Designing a minibinder against ribosomal protein bS6

Our target is bS6, a protein of the small ribosomal subunit of Chlamydia pneumoniae. The site is a face of its beta sheet, together with the edge of a helix, a neighbouring loop and the C-terminal tail. The binder is a helical miniprotein of 91 residues.

Here is the target: MGKKENQLYEGAYVFSVTLSEEARRKALDKVISGITNYGGEIHKIHDQGRKKLAYTIRGAREGYYYFIYFSVSPGAITELWKEYHLNEDLLRFMTLRADSVKEVLEFASLPE

And here is the starting binder: SEDPFDHMLNVRFAYAGVREQTMDREDKDGLKGVMDRIAAKYSSDPEVVALARQLKALLAAVDLSRPSSPAFIARAHEVAARLDRAIAKYQ

Predicted structure:
């Protein structure tokens, strides 16, 4: 009734460098589970590793970057953002619509 | 970082932050600074400089206490998309 077709998204997720490797994997699994709990599907995860932040966020100068291509109903995106805001392990996040799953991470055009 | 990929990534964060209404004061100030660094790095490219300054101005205009209007979000998208394309030629 209120369901919409799933749409493809690209999400960027930046985790605290204070997380151990095990804690970082658990934090990533929590993001993934959030998506799948809303009936979403994970298509590709790009682990970009540890990168310098362009500016300090809550005292951090680096973060662990993941890009996730996933599909989920557009109505779920707002609910996911609420969960991300409460997630203390996430330094930054964003989601954008995507035209295709990128097997090699690159930027083409900026989706709406 | 100063490579084109990282700059394009931060342009995306700026736009998404406006659209998703997820910026705090630290993000707003930091992303304005990123636009300054983009303008400095590509100072010989008037198109990049102009677009970086326009996006900086849009970031400065964000009211952190309330959602941005659809018109403001559409303008932010227009400027960010053009900046993203203008930087992409340096990849």
């Amino acid at each position: 009734m209120g369901k919409k077709e799933n749409q493809l998204y690209e999400g960027a997720y930046v985790f605290s460098v204070t997380l151990s490797e095990e804690a970082r994997r658990k934090a990533l699994d929590k993001v993934i589970s959030g998506i799948t709990n809303y009936g979403g599907e994970i298509h590709k995860i790009h682990d970009q590793g540890r990168k310098k932040l362009a500016y300090t966020i809550r005292g951090a100068r680096e973060g662990y970057y993941y890009f996730i291509y996933f599909s989920v109903s557009p109505g779920a995106i707002t609910e996911l953002w609420k969960e991300y805001h409460l997630n203390e392990d996430l330094l930054r996040f964003m989601t954008l619509r995507a035209d295709s799953v990128k097997e090699v991470l690159e930027f083409a055009s900026l989706p709406e | 970082s100063e490579d084109p990929f990282d700059h394009m990534l931060n342009v995306r964060f700026a736009y998404a932050g406006v659209r998703e209404q997820t910026m705090d004061r630290e993000d707003k100030d930091g992303l304005k600074g990123v636009m300054d660094r983009i303008a400095a790095k590509y100072s010989s490219d008037p198109e990049v400089v102009a677009l970086a300054r326009q996006l900086k101005a849009l970031l400065a205009a964000v009211d952190l206490s309330r959602p941005s209007s659809p018109a403001f979000i559409a303008r932010a998208h227009e400027v960010a998309a053009r900046l993203d394309r203008a930087i992409a030629k340096y990849q």

Every structure and outcome we discuss is computed, and no binding has been measured. Each variant is made from the best design so far, which we call the working design, and is compared with it.

At the outset, the binder's first helix lies across the sheet, its second meets the target loop around Tyr55, and its fourth sits by the target's tail near Leu110.

We begin with Met8→Ile in the first helix and His77→Arg in the fourth, a variant that ranks lower. Ile8 rests against target Phe107, as methionine does. His77 hydrogen-bonds to the backbone of target Leu110 and Pro111, whereas arginine gives up those bonds and forms a salt bridge with target Glu112. That may be a poor trade, though either mutation could be responsible.

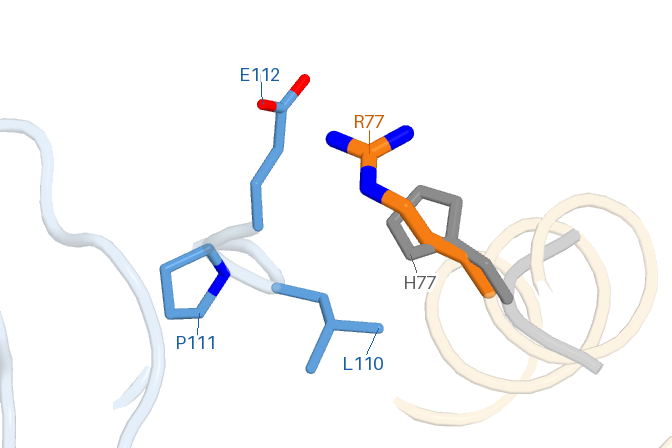
His77→Arg beside target Leu110, Pro111 and Glu112, with the old side chain in gray, the new in orange and target residues in blue. These views use one predicted model apiece and draw its polar contacts as dashes; only those that persist from model to model count as bonds in the text.

Phe13→Trp with Glu20→Gly, both in the first helix, comes out behind in the prediction. Tryptophan keeps the contacts with target Arg92, Phe93 and Met94 and adds target Ala12. Glycine has no side chain to reach target Trp81 and Thr95, so binder Gln21 takes over there. Glycine also tends to loosen a helix, which may contribute.

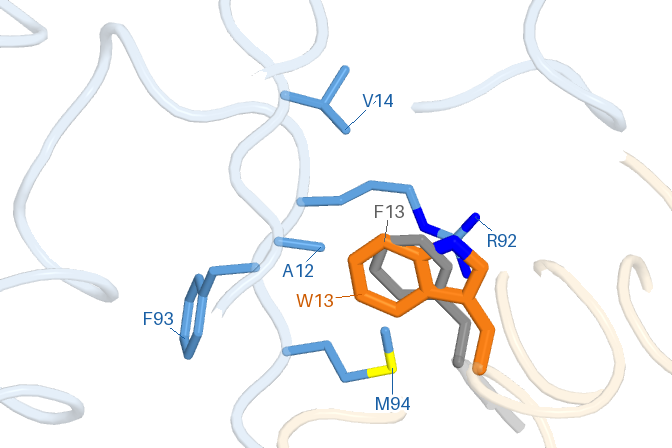
Phe13→Trp among target Ala12, Arg92, Phe93 and Met94.

With Glu20→Arg, His77→Arg and Asp84→Glu, predicted affinity is lower. Arg20 stays against target Trp81 but bonds to the Phe93 backbone instead of Thr95. In the fourth helix, Glu84 reaches target Phe107, while Arg77 lets go of the tail. That lost hold is one plausible cost.

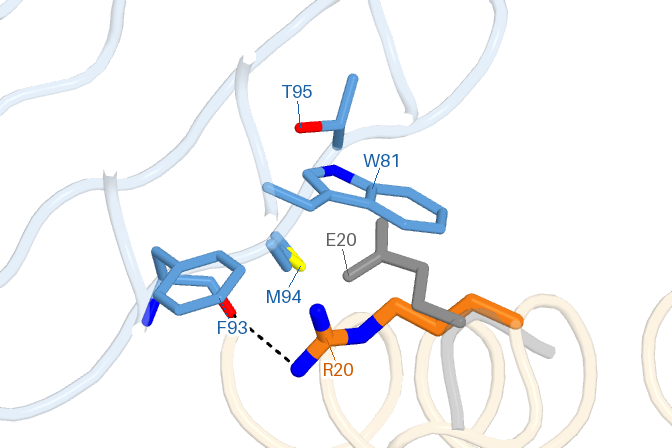
Glu20→Arg near target Trp81, Phe93 and Thr95.

Now take Phe13→Met alone: the modelled interaction gets weaker. Methionine still touches target Arg92 and Met94 but misses Phe93, and binder Asn10 loses its hydrogen bond to target Arg92. The broad, rigid ring seems to cover this patch of sheet better than a flexible chain.

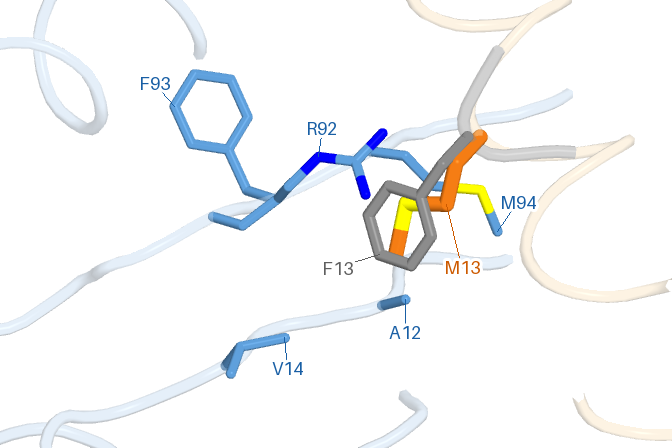
Phe13→Met beside target Arg92, Phe93 and Met94.

His77→Arg by itself ranks lower. This time arginine keeps the backbone bonds to target Leu110 and Pro111 and adds the Glu112 salt bridge, but it lacks histidine's close packing against Leu110. An exposed charge pair, which competes with water, apparently does not make up for that fit.

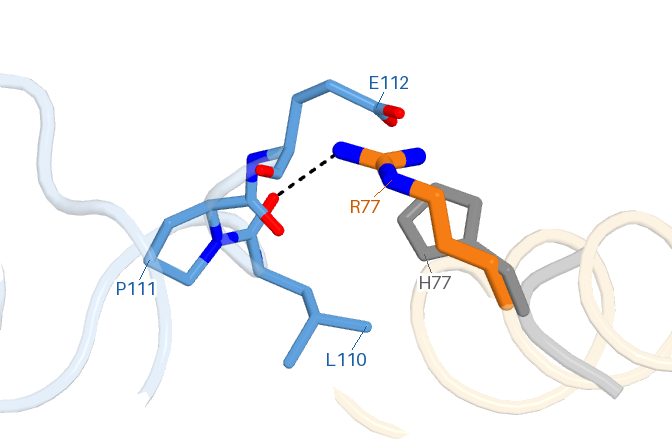
His77→Arg with target Leu110, Pro111 and Glu112.

Combining Asn10→Glu, Phe13→Met and His77→Tyr lowers the predicted affinity. In the first helix, binder Glu10 turns the hydrogen bond with target Arg92 into a salt bridge and touches target Ala54. However, Met13 again misses target Phe93, and the bulkier Tyr77 finds no lasting contact. Those losses may outweigh the new bridge.

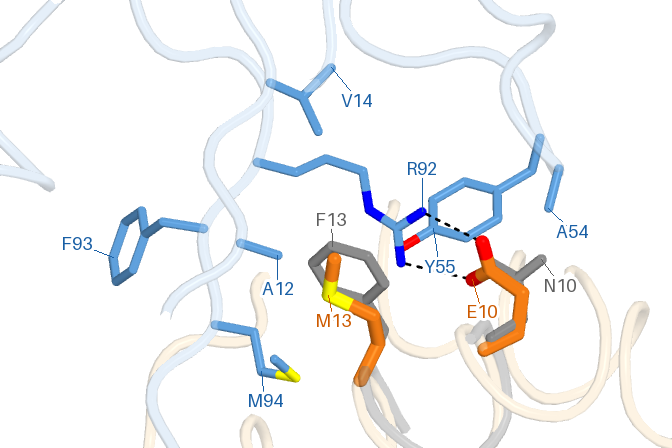
Phe13→Met and Asn10→Glu near target Ala54, Arg92, Phe93 and Met94.

The single mutation Glu20→Gln ranks higher and gives us a new working design. Glutamine keeps the contact with target Trp81, adds Met94, and hydrogen-bonds to the Thr95 backbone. The two side chains are almost the same size, but an amide can donate a hydrogen bond, which a charged carboxylate cannot. That probably suits the exposed backbone of this strand.

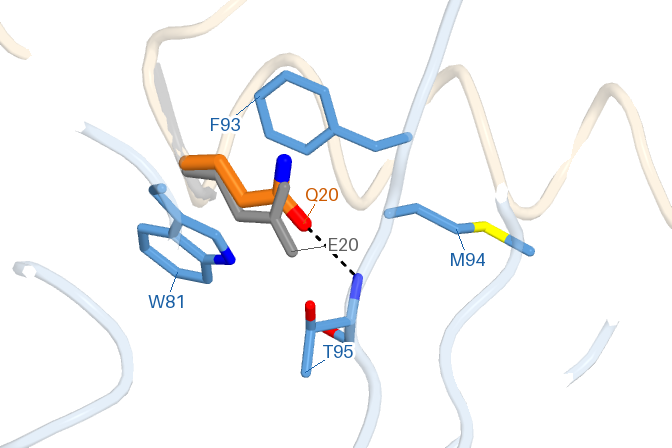
Glu20→Gln beside target Trp81, Met94 and Thr95.

Met8→Arg, Leu31→Gly and Arg85→Glu together come out far behind in the prediction. Arg8 still lies against target Phe107, and position 85, in the fourth helix, has no stable contact before or after. Gly31 removes the second helix's leucine contact with target Tyr55. The binder shifts, and its Asp6 loses a salt bridge to target Lys51. Losing hydrophobic side chains at 8 and 31 is a plausible cause.

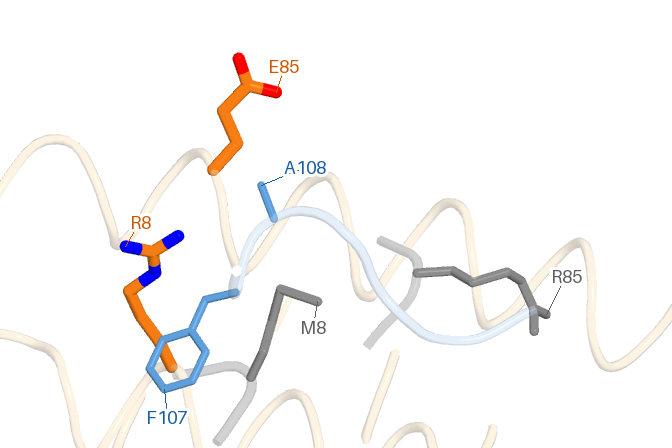
Met8→Arg and Arg85→Glu with target Phe107 and Ala108.

The variant carrying Gln20→Tyr, Asp27→Ser and His77→Ile ranks far lower. Tyr20 touches target Trp81 without bonding to Thr95. Ser27, in the second helix, loses aspartate's hydrogen bond to target Tyr55, and Ile77 only grazes the tail. Polar anchors disappear all around the site, so we cannot single one out.

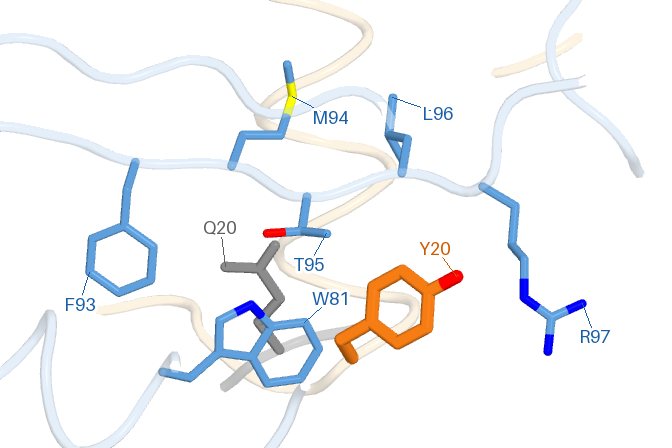
Gln20→Tyr near target Trp81, Met94 and Thr95.

Asp84→Tyr leaves the ranking about where it is, and we keep the working design. Aspartate hardly reaches the tail, whereas tyrosine lies along target Phe107, Ser109 and Leu110 and bonds to the Phe107 backbone. Meanwhile binder Phe5 and Met8 lose contact with target Leu105 and Phe107, respectively, so gains and losses may cancel.

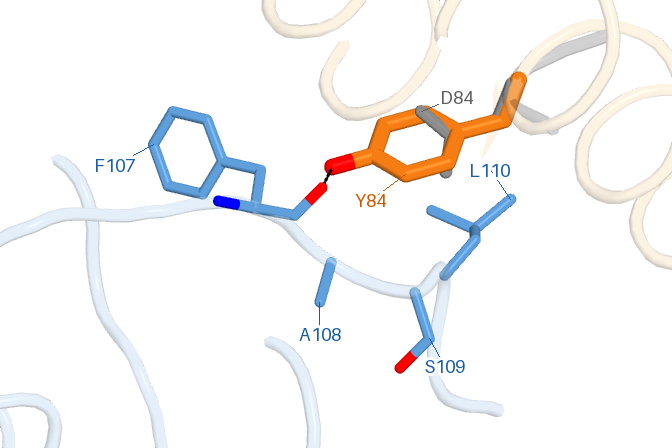
Asp84→Tyr alongside target Phe107, Ser109 and Leu110.

With Asn10→Glu, Phe13→Met and His77→Asp, the modelled interaction gets much weaker. Binder Glu10 touches target Ala54 but makes no bond to Arg92, Met13 misses target Phe93, and Asp77 loses the tail as the binder shifts. A short acidic side chain is probably ill suited to the neighbourhood of target Glu112.

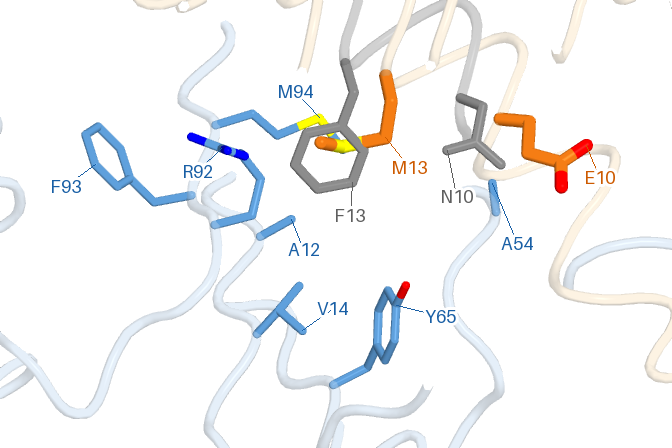
Phe13→Met and Asn10→Glu among target Ala54, Tyr65, Arg92 and Met94.

Next come Arg19→His, Leu31→Asp and Asp84→Leu, which rank far lower. In the working design, Arg19 in the first helix bonds to the backbone of target Thr95 and Glu112, and Leu31 leans on target Tyr55. The variant cannot be placed reliably, so we have no new contacts to read. Putting a charge at hydrophobic position 31 is one suspect.

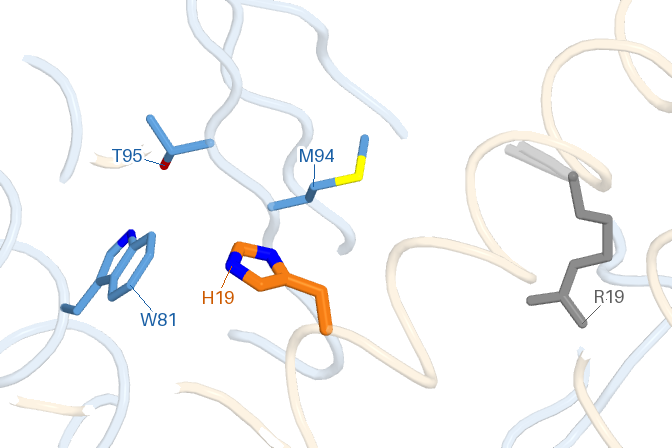
Arg19→His near target Trp81, Met94 and Thr95, with the old binder laid onto the new pose.

For Arg12→His with Gln20→Ile, predicted affinity is far lower. Binder Arg12 normally stretches from the first helix across target Met94, Leu96, Phe107 and Leu110 and bonds to the Ser109 backbone. Histidine is shorter, and isoleucine cannot make glutamine's side-chain hydrogen bond. Both could matter, but the binder's position is too uncertain to tell.

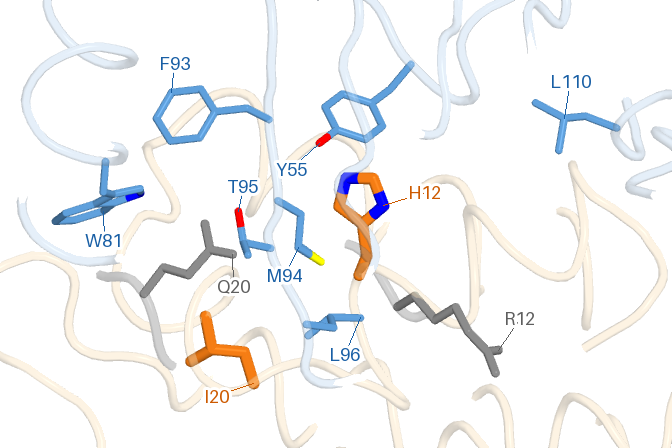
Arg12→His and Gln20→Ile with target Trp81, Met94, Leu96 and Leu110.

Asn10→Thr comes out about level and is not carried forward. Threonine exchanges the hydrogen bond to target Arg92 for a contact with target Ala54, which suggests that this particular bond is dispensable.

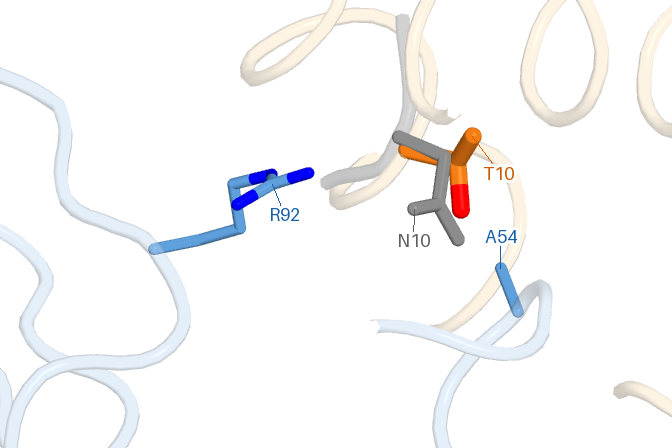
Asn10→Thr near target Ala54 and Arg92.

Pairing Arg12→Glu with Phe13→Ile puts the variant far behind in the prediction. Glu12 still touches target Met94 and Leu96, but loses the tail and brings its negative charge close to target Glu10. Ile13 gives up target Phe93. Charge repulsion and reduced packing are both likely contributors.

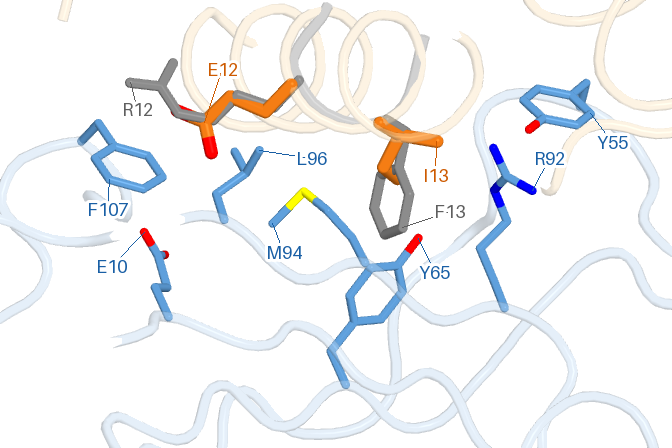
Arg12→Glu and Phe13→Ile among target Glu10, Arg92, Met94 and Leu96.

Phe13→Met, Asp84→Val and Arg85→Glu together come out ahead in the prediction, and all three join Gln20 in the working design. Met13 retains only target Met94, and Glu85 just brushes target Ala108. Val84 settles against target Ala108 and Ser109, while binder Arg12 gains a salt bridge with target Glu10. Since Met13 alone ranks lower in the earlier background, the gain plausibly comes from the fourth helix, where a small nonpolar side chain suits the tail's alanine. No variant isolates that effect.

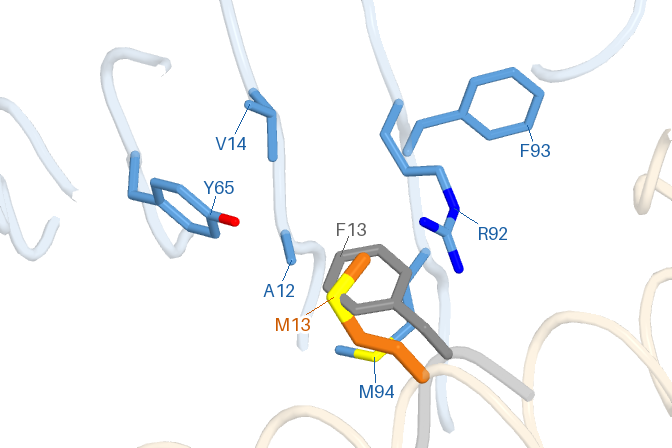
Phe13→Met near target Tyr65, Arg92, Phe93 and Met94.

With Asn10→Gln, His77→Arg and Val84→Ile, predicted affinity is essentially unchanged, so the working design stands. The longer Gln10 reaches target Ala54 and bonds to Arg92, and Ile84 adds target Leu110. Arg77 bonds to the tail's backbone but loses histidine's packing there. The other mutations may be offsetting the cost we have seen for this arginine.

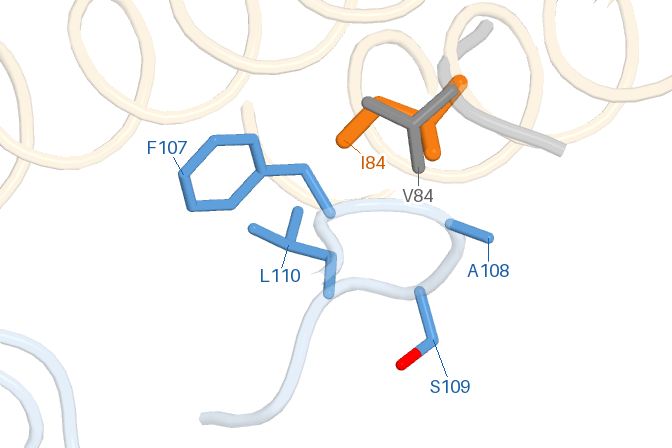
Val84→Ile beside target Ala108, Ser109 and Leu110.

Gln20→Arg with Val84→Ile ranks about the same and is set aside. Arginine, also a hydrogen-bond donor, here preserves the contact with target Trp81 and the bond to the Thr95 backbone, which may be why it is tolerated. Ile84 swaps target Ser109 for Leu110.

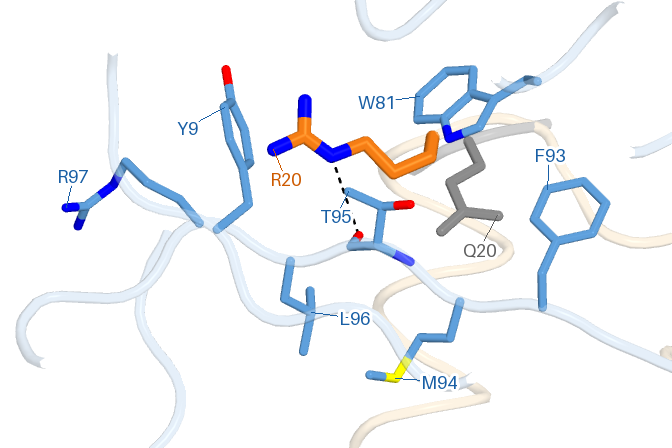
Gln20→Arg with target Trp81, Met94 and Thr95.

Gly17→Leu in the first helix, with Gln21→Gly in the following loop, ranks slightly higher, and both are kept. Leucine reaches target Arg92, where glycine offers nothing, while position 21 has no lasting contact either way. Leucine also favors a helix and glycine can ease a turn, so the small gain could come from packing or from the binder's own shape.

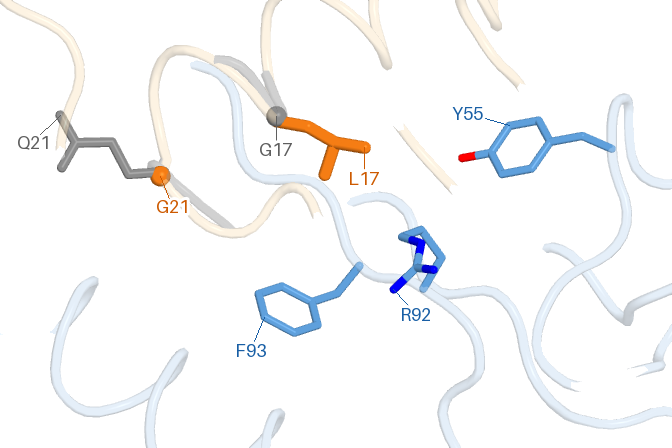
Gly17→Leu and Gln21→Gly near target Tyr55, Arg92 and Phe93.

That variant is the best overall. It carries Phe13→Met, Gly17→Leu, Glu20→Gln, Gln21→Gly, Asp84→Val and Arg85→Glu, ranks far higher than the start, and has a confidently predicted interface.

Its sequence is: SEDPFDHMLNVRMAYALVRQGTMDREDKDGLKGVMDRIAAKYSSDPEVVALARQLKALLAAVDLSRPSSPAFIARAHEVAARLVEAIAKYQ

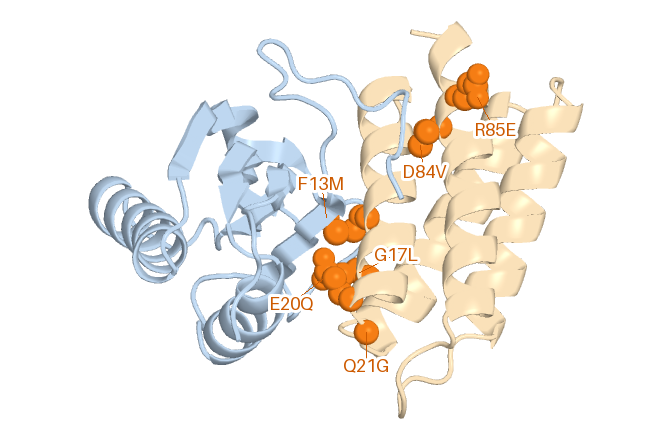
The final complex, with the target in pale blue, the binder in pale orange and side chains that differ from the start as orange spheres.

So what does this target want? The predictions favor a first helix with a hydrophobic face, where binder Phe5, Met8, Leu9, Tyr15 and Ala16 cover the sheet and tail around target Met94, Leu96 and Phe107. They favor a long, positive arginine at binder position 12, near target Glu10, and a hydrophobic residue at 13, where phenylalanine beats methionine in the direct comparison. The clearest single gain is glutamine at 20, which lies against target Trp81 and bonds to the strand backbone.

Around that core, the favored designs hold target Tyr55 with binder Asp27 and Leu31, reach target Arg92 with Leu17, and meet the tail with His77 and a modest nonpolar side chain at 84. The predictions argue against an acid at binder position 12, glycine or aspartate at 31, and side chains at 20 or 77 that give up the bonds to the target's backbone, although these warnings come from variants with several mutations. Above all, they favor keeping those anchors, since an extra contact or salt bridge does not reliably improve the ranking.